# Redesigning a Two-Helix Minibinder Against Dps

The target is the bacterial DNA starvation/stationary phase protection protein Dps, which shields DNA in stressed cells. The binder is a 78-residue minibinder.

Target sequence: MNTHHMRPTRIDLAPATREAMVELLNRQLADTLDLYTQTKQAHWNVTGPQFQQLHELFDELAGQLIGHLDLLAERATALGGAARGTLRMAAAVSRLPEMPAGFHDGLAVVRLLADRYAALAASTRAAIETATRAGDAATADLFTEISRALDKALWFLEAHLQA

Starting binder sequence: SDEDEDEALEVLIEVLEDIIEEDELIEEVYRRRREEVEDEEDFDEEYYEEIEEHLEERAEADLEKLEEYLEEYERRRQ

Backbone model:
């Protein structure tokens, strides 16, 4: 149970709260890193009549996820924990399914990503309440910021599917 | 102290229980999507079965972690 090794801090949250938030943050970190790689995979491989717009959109969305990775990882570290953010660490615990092999069609790729963004948005929204109940309003606020960004990303993806 | 460690386990148990609820929310996202598309001519049943299996494995791992925390909590009270 490596979550018991917390570094001391002058942050005035109870040690129990800090340890639990580090676990929560690392769970979201793993899913976010996985989604980043899947978004880049879509960016590299998309084909079809909407190629240019989707190629650019997916890269912009991946750029947002990079920012979220830093927010999650650095909060965990600031609370006295360690960020668990290598590719192999994320792969071991990610709740996102693997991308299908050989996908190319732009709208099919948008549908795949929309499902994944919806899953991450749902868990991020729930994490707001979890952090609130644990007594860490700053972590709840951080999840709120990410939640708004994920909802907007999902809106952009779903707009392609509104035929 | 022992009191601090017991409190840490209690909070971790509560947060892990919430994470298990998150697992269920994620499963619901894919269940609703499957329901929306399962009647389509090009429905890919194997794809959704692989997703459901993956999500079940992740949820089972979280339940096993919860059992570990509960066993440690009970052991500390003895």
């Amino acid at each position: 149970m490596n979550t018991h090794h917390m570094r001391p801090t002058r942050i005035d949250l109870a040690p129990a709260t800090r340890e639990a938030m580090v676990e929560l943050l690392n769970r979201q970190l793993a899913d976010t890193l996985d989604l980043y790689t899947q978004t880049k995979q879509a960016h590299w491989n998309v084909t079809g009549p909407q190629f240019q717009q989707l190629h650019e959109l997916f890269d912009e969305l991946a750029g947002q996820l990079i920012g979220h990775l830093d927010l999650l990882a650095e909060r965990a570290t600031a609370l006295g924990g360690a960020a668990r953010g290598t590719l192999r660490m994320a792969a071991a615990v990610s709740r996102l399914p693997e991308m299908p092999a050989g996908f190319h069609d732009g709208l099919a790729v948008v549908r795949l990503l929309a499902d994944r963004y919806a899953a991450l948005a749902a868990s991020t929204r729930a994490a707001i309440e979890t952090a609130t109940r644990a007594g860490d309003a700053a972590t709840a606020d951080l999840f709120t910021e990410i939640s708004r960004a994920l909802d907007k990303a999902l809106w952009f993806l779903e707009a392609h599917l509104q035929a | 102290s022992d009191e601090d460690e017991d409190e840490a386990l209690e909070v971790l148990i509560e947060v892990l229980e919430d994470i298990i609820e998150e697992d269920e929310l994620i499963e619901e996202v894919y269940r609703r999507r499957r329901e929306e598309v399962e009647d389509e001519e090009d429905f890919d049943e194997e794809y959704y079965e692989e997703i459901e299996e993956h999500l079940e494995e992740r949820a089972e791992a979280d339940l096993e972690k919860l059992e570990e925390y509960l066993e440690e909590y009970e052991r500390r009270r003895q």

The structures and the outcomes below are all computed, by modelling each complex and judging its interface; nothing here is measured.

The binder lays two helices on a mostly helical target surface. Helix 1 carries V11, L12 and V15 over target A16, E19 and A20, then I19, E22, I26 and V29 along a strip that includes target L24, R27, A118, A119 and S123. Its charged D18, D23 and R33 pair with target R133, R95 and D115. Helix 2 places Y47 and I51 near the target loop around P97 and P100, H54 and R58 near S94 and R95, D62 beside R27, and Y69 on M1.

Each mutant is compared with the parent sequence, meaning the best design so far.

## 1. I51E

Is I51E, in the middle of binder helix 2, something I'd regret ordering, binding-wise?

Result: Probably; predicted binding gets worse, and the parent sequence stays. I51 packs against target P97, and E51 still touches it. Nearby, binder Y47 gains a hydrogen bond to the backbone of target E98 but loses its packing on L112. A likely reason is that a charged side chain is a poorer partner for proline than an oily one.

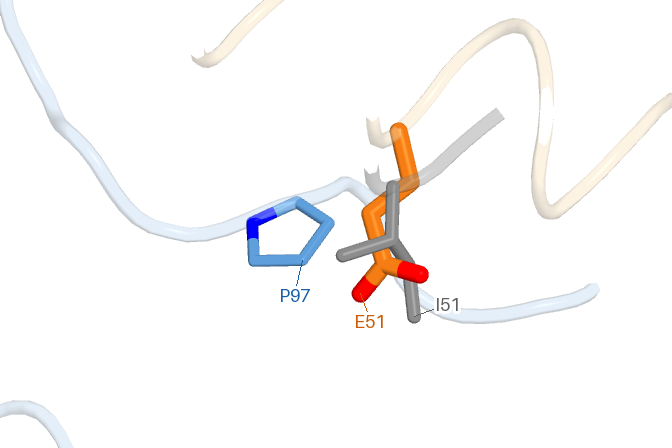
Close-up of I51E with target P97; the old side chain is gray, the new one orange and the target's residues blue. Here and below, any dashes link polar atoms that lie close in one sampled model; the text follows the consensus of the predictions, so the two can differ.

## 2. E22M

Identify the impact of E22M, on binder helix 1, on the binding strength of this binder.

Result: Predicted binding strength increases, and E22M is carried forward. E22 forms a salt bridge with target R95 and packs on S123 and A126. M22 gives up the salt bridge but keeps that packing and adds target L24 and A127. The gain probably reflects a flexible, oily side chain suiting a pocket lined by leucine and alanines. Binder D23 still pairs with R95.

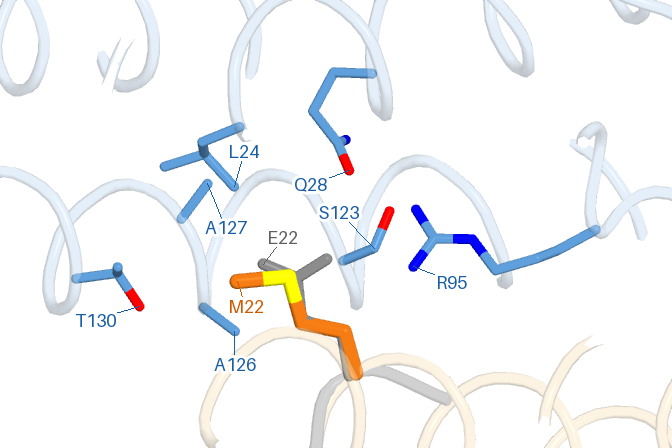
Close-up of E22M with target L24, Q28, R95, S123, A126, A127 and T130.

## 3. D62S

What's the effect of D62S, on binder helix 2, on predicted binding to the target?

Result: Negative. The parent sequence, now containing M22, is retained. D62 makes a salt bridge with target R27; S62 keeps only a hydrogen bond to it. Serine is neutral, so the loss of charge attraction is the probable cause. Binder Y47 also loses its packing on target L112.

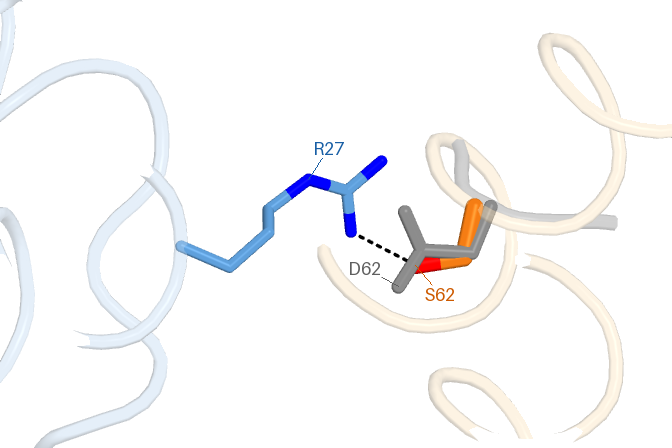
Close-up of D62S with target R27.

## 4. R58I

How should the R58I variant, changed on binder helix 2, be ranked against the parent sequence in predicted binding?

Result: About level with it, so the substitution is not carried forward. R58 hydrogen-bonds to the backbone of target A92 and packs on V93, S94 and R95. I58 keeps only V93 and R95, while binder D23 gains a salt bridge with target R27. Oily packing on V93 may make up for the lost polar contact.

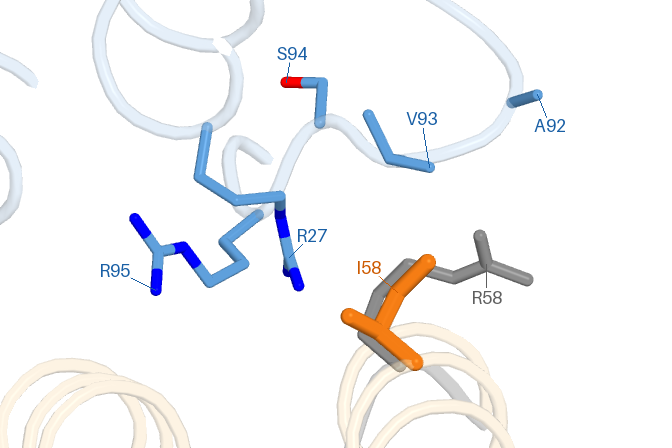
Close-up of R58I with target R27, A92, V93, S94 and R95.

## 5. A8F + L12F + Y69R

Is A8F + L12F + Y69R, two substitutions on helix 1 and one on helix 2, something I'd regret ordering, binding-wise?

Result: Probably; predicted binding gets worse, and the parent sequence stays. F8 adds target E19 to the A16 contact of A8. F12 keeps E19 and A20 but loses M1, which L12 touches. Y69 also packs on M1, whereas R69 only grazes T3 and H4. Weaker cover of M1 may contribute, but the three changes cannot be separated.

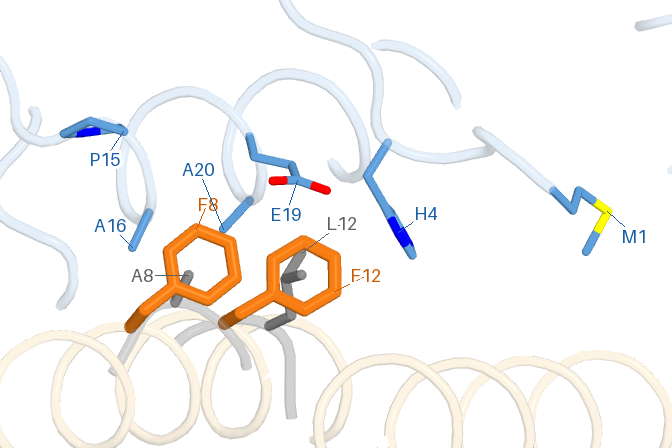
Close-up of A8F and L12F with target M1, H4, P15, A16, E19 and A20.

## 6. D23Q + I51L + Y69F

Identify the impact of D23Q + I51L + Y69F, one substitution on helix 1 and two on helix 2, on the binding strength of this binder.

Result: Predicted binding strength decreases; the parent sequence stays. D23 has a salt bridge with target R95, while neutral Q23 makes only slight contact. L51 keeps the packing on P97. F69 loses the steady contact with M1 that Y69 has, and binder L55 no longer packs on R95. The lost charge pair is a plausible factor, though the mutant does not isolate it.

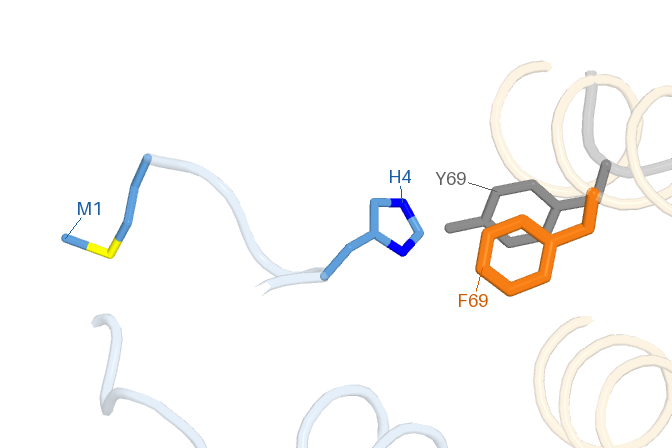
Close-up of Y69F with target M1 and H4.

## 7. R33D

What's the effect of R33D, near the end of binder helix 1, on predicted binding to the target?

Result: Neutral, or nearly so, and the parent sequence is kept. R33 forms a salt bridge with target D115 but also sits close to R111, which has the same charge. D33 still packs on D115, now with like charges facing each other. Perhaps little is lost because the arginine's attraction is already partly offset by R111.

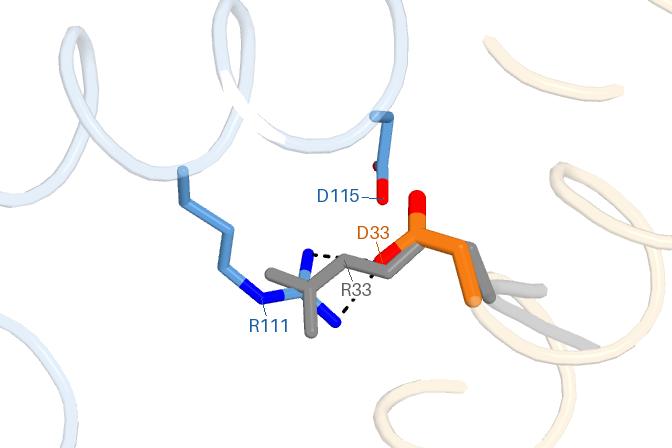
Close-up of R33D with target R111 and D115.

## 8. E7L + M22I + Y47R + R58K

How should the E7L + M22I + Y47R + R58K variant, changed at two sites on each helix, be ranked against the parent sequence in predicted binding?

Result: Far below it; none of the four is carried forward. E7 makes only a marginal contact with target A16, and L7 makes none that lasts. I22 keeps S123 and A126 but loses L24 and A127. K58 preserves every contact of R58. Y47 packs on P100 and L112 and hydrogen-bonds to R116, while R47 merely skims P100. Losing the tyrosine's contacts is the largest visible change, but its share of the drop is unproven.

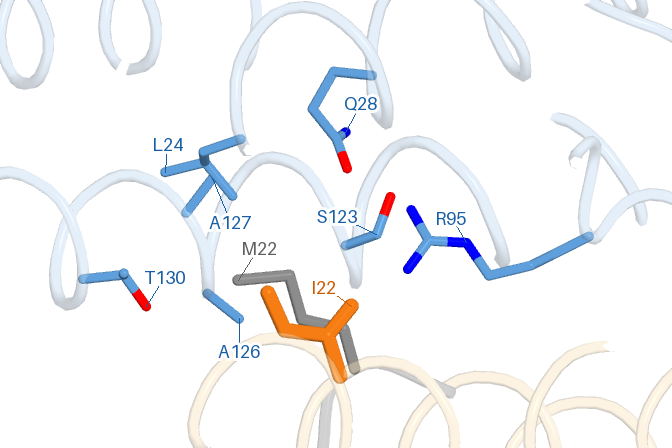
Close-up of M22I with target L24, Q28, R95, S123, A126, A127 and T130.

## 9. E7N + L12V + I19V

Is E7N + L12V + I19V, all on binder helix 1, something I'd regret ordering, binding-wise?

Result: Probably; predicted binding gets worse, and the parent sequence stays. N7 is as peripheral to target A16 as E7 is. V12 keeps E19 and A20 but loses M1. I19 packs on L24 and R27, where V19 has only faint contact. Valine is smaller than leucine or isoleucine, which may explain the thinner packing; the effects of the three are not separated.

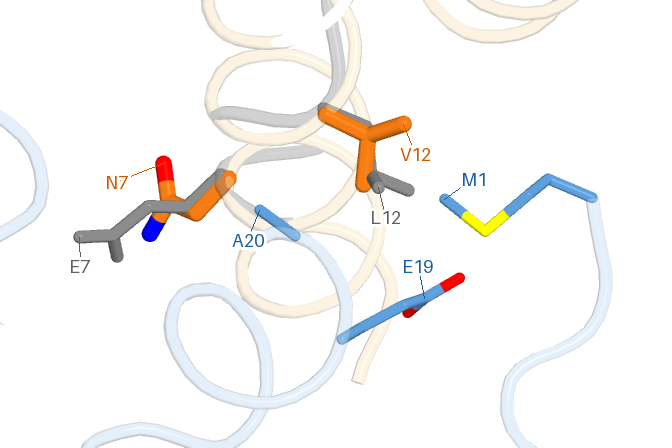
Close-up of E7N and L12V with target M1, E19 and A20.

## 10. D6I + L12M + R58I

Identify the impact of D6I + L12M + R58I, two substitutions on helix 1 and one on helix 2, on the binding strength of this binder.

Result: Predicted binding strength increases, and all three are carried forward. Position 6 has no steady target contact before or after. M12 trades target M1 for E23 while keeping E19 and A20, and binder E72 now packs on M1. I58 again gives up the hydrogen bond to the A92 backbone and keeps V93 and R95. R58I alone is about neutral in the earlier parent, so the gain may come from the other changes or from the combination.

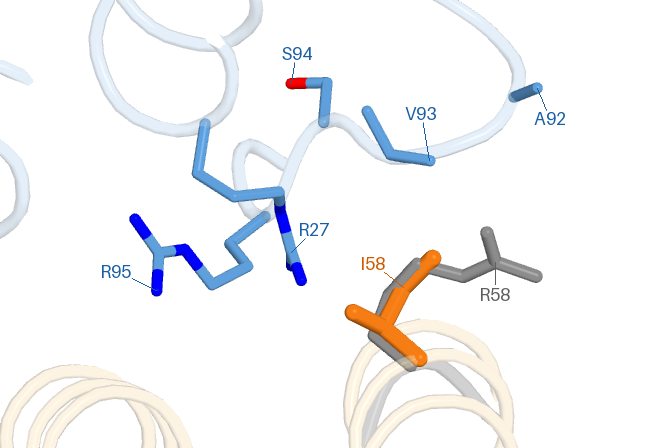
Close-up of R58I with target R27, A92, V93, S94 and R95.

## 11. E7A + V11A + L16Y + V29M

What's the effect of E7A + V11A + L16Y + V29M, all on binder helix 1, on predicted binding to the target?

Result: Positive, and all four join the parent sequence. A7 and A11 keep the contacts with target A16 that E7 and V11 have. L16 has no steady contact, whereas Y16 packs on E23 and hydrogen-bonds to it. V29 packs on A118; M29 adds A119 and A122. Some packing by binder A8, V15 and I58 is lost. The longer methionine and the polar tyrosine plausibly help, but neither is tested alone.

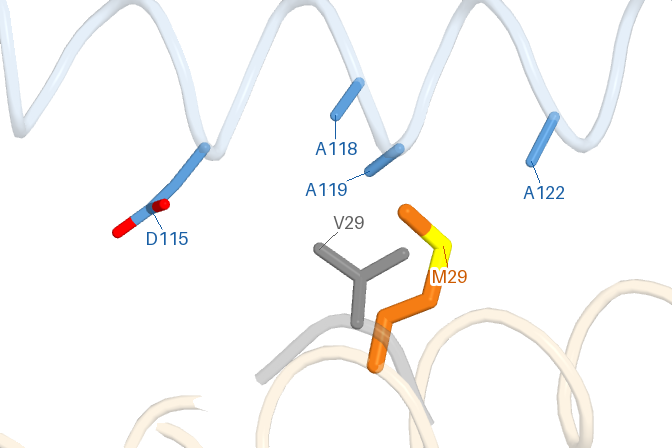
Close-up of V29M with target D115, A118, A119 and A122.

## 12. D18K + M22Q + Y30T + Y69D

How should the D18K + M22Q + Y30T + Y69D variant, changed at three sites on helix 1 and one on helix 2, be ranked against the parent sequence in predicted binding?

Result: Far below it; the parent sequence stays. D18 bonds to target T130 and forms a salt bridge with R133; K18 instead puts a like charge near R133. Q22 gains a hydrogen bond to R95 but loses L24 and A127. T30 loses P97 and D115, and D69 loses M1. Charge repulsion and lost packing probably both matter, in unknown proportions.

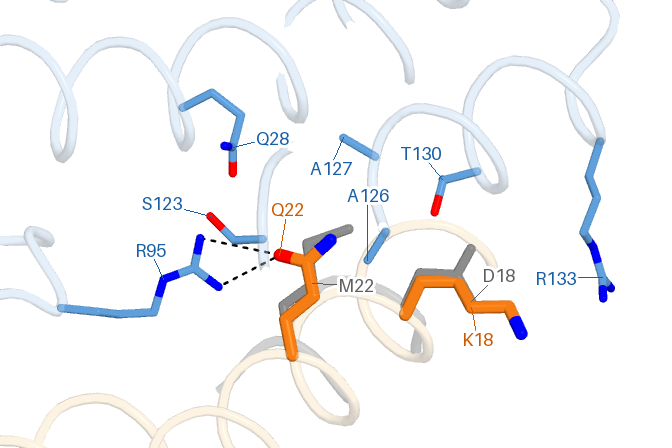
Close-up of D18K and M22Q with target Q28, R95, S123, A126, A127, T130 and R133.

## 13. A8L + D23A + I26Y + Y30D

Is A8L + D23A + I26Y + Y30D, all on binder helix 1, something I'd regret ordering, binding-wise?

Result: Probably; predicted binding gets much worse, and the parent sequence stays. In the parent, D23 pairs with target R95, I26 packs on R95 and A119, Y30 packs on P97 and D115, and A8 lies at the edge of A16 and E19. The mutant's placement on the target is too uncertain to read new contacts from, so the cause stays open.

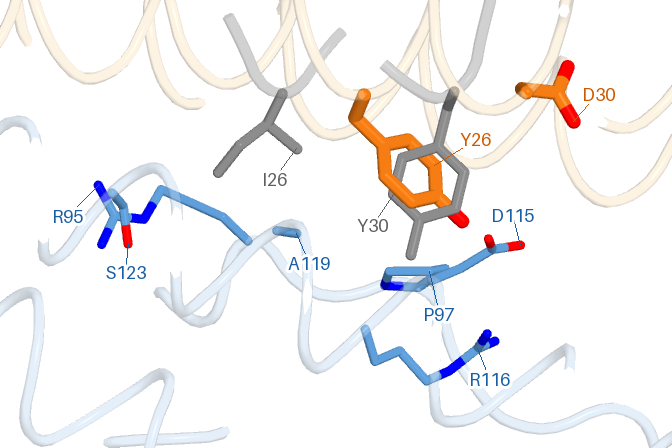
Close-up of I26Y and Y30D with target R95, P97, D115, R116, A119 and S123.

## 14. R33L

Identify the impact of R33L, near the end of binder helix 1, on the binding strength of this binder.

Result: Predicted binding strength is about unaffected, and the parent sequence is kept. L33 still packs on target D115 but has no salt bridge with it, and it removes the like charge near R111. Those two charge effects may roughly cancel. Binder Y47 also loses its packing on L112.

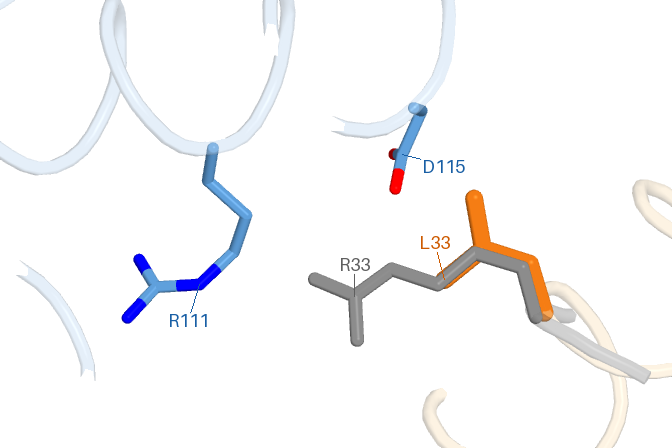
Close-up of R33L with target R111 and D115.

## 15. D18Y

What's the effect of D18Y, on binder helix 1, on predicted binding to the target?

Result: Negative, so D18 stays. Y18 gains plenty: packing on target L24, A126 and A127, and hydrogen bonds to Q28 and the S123 backbone. It keeps its packing on T130 but loses the hydrogen bond there and the salt bridge with R133. The missing negative charge is the likeliest reason that more contacts do not help.

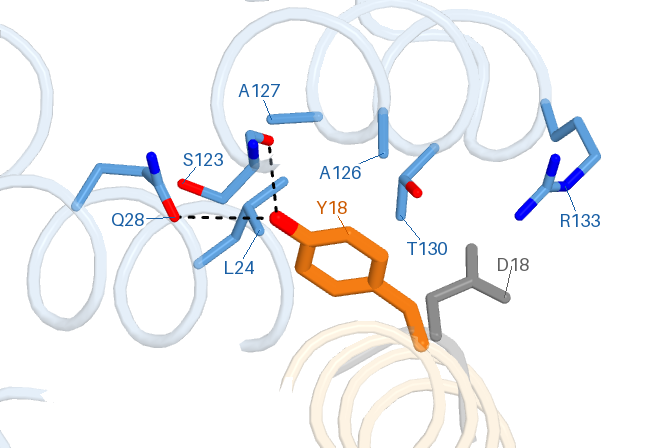
Close-up of D18Y with target L24, Q28, S123, A126, A127, T130 and R133.

## The best design

The best design is the parent sequence from trial 11, carrying D6I, E7A, V11A, L12M, L16Y, E22M, V29M and R58I. Its binding is predicted to be far better than the starting design's, with a confidently modelled interface.

Final binder sequence: SDEDEIAALEAMIEVYEDIIEMDELIEEMYRRRREEVEDEEDFDEEYYEEIEEHLEEIAEADLEKLEEYLEEYERRRQ

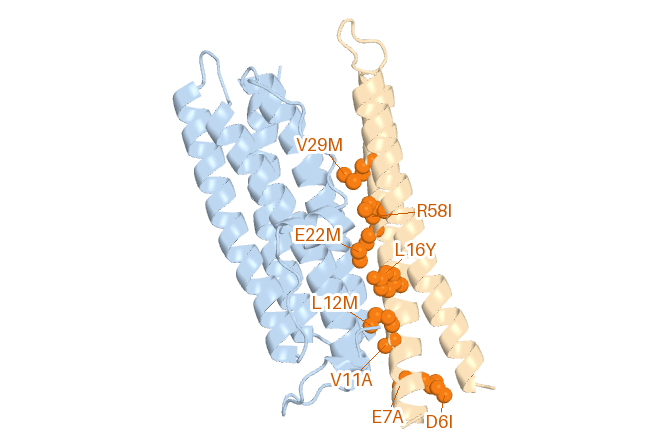
The whole final complex, with the target pale blue, the binder pale orange and the side chains that differ from the start as orange spheres.

## What this target wants from a binder

The predictions favor an oily stripe on helix 1 flanked by acids. Position 22 wants methionine over target L24, S123, A126 and A127: replacing glutamate there helps on its own, while isoleucine and glutamine appear only in mutants that fall far behind. Methionine at 12 and 29 also belongs to improved designs, though always alongside other changes.

Acids should face the target's arginines. D62 opposite R27 and D18 opposite R133 are each supported by a single substitution that weakens predicted binding. D23 opposite R95 looks similar, but it is only tested in combinations.

On helix 2, position 51 wants an oily side chain against P97, and glutamate is best avoided. Keeping tyrosine at 30, 47 and 69 is sensible, since every mutant that changes one of them ranks lower, although none changes a tyrosine alone. Positions 33 and 58 are more tolerant: R33D, R33L and R58I each come out about level alone.

Above all, avoid counting contacts without checking charge. D18Y touches more of the target and is still predicted to bind less well.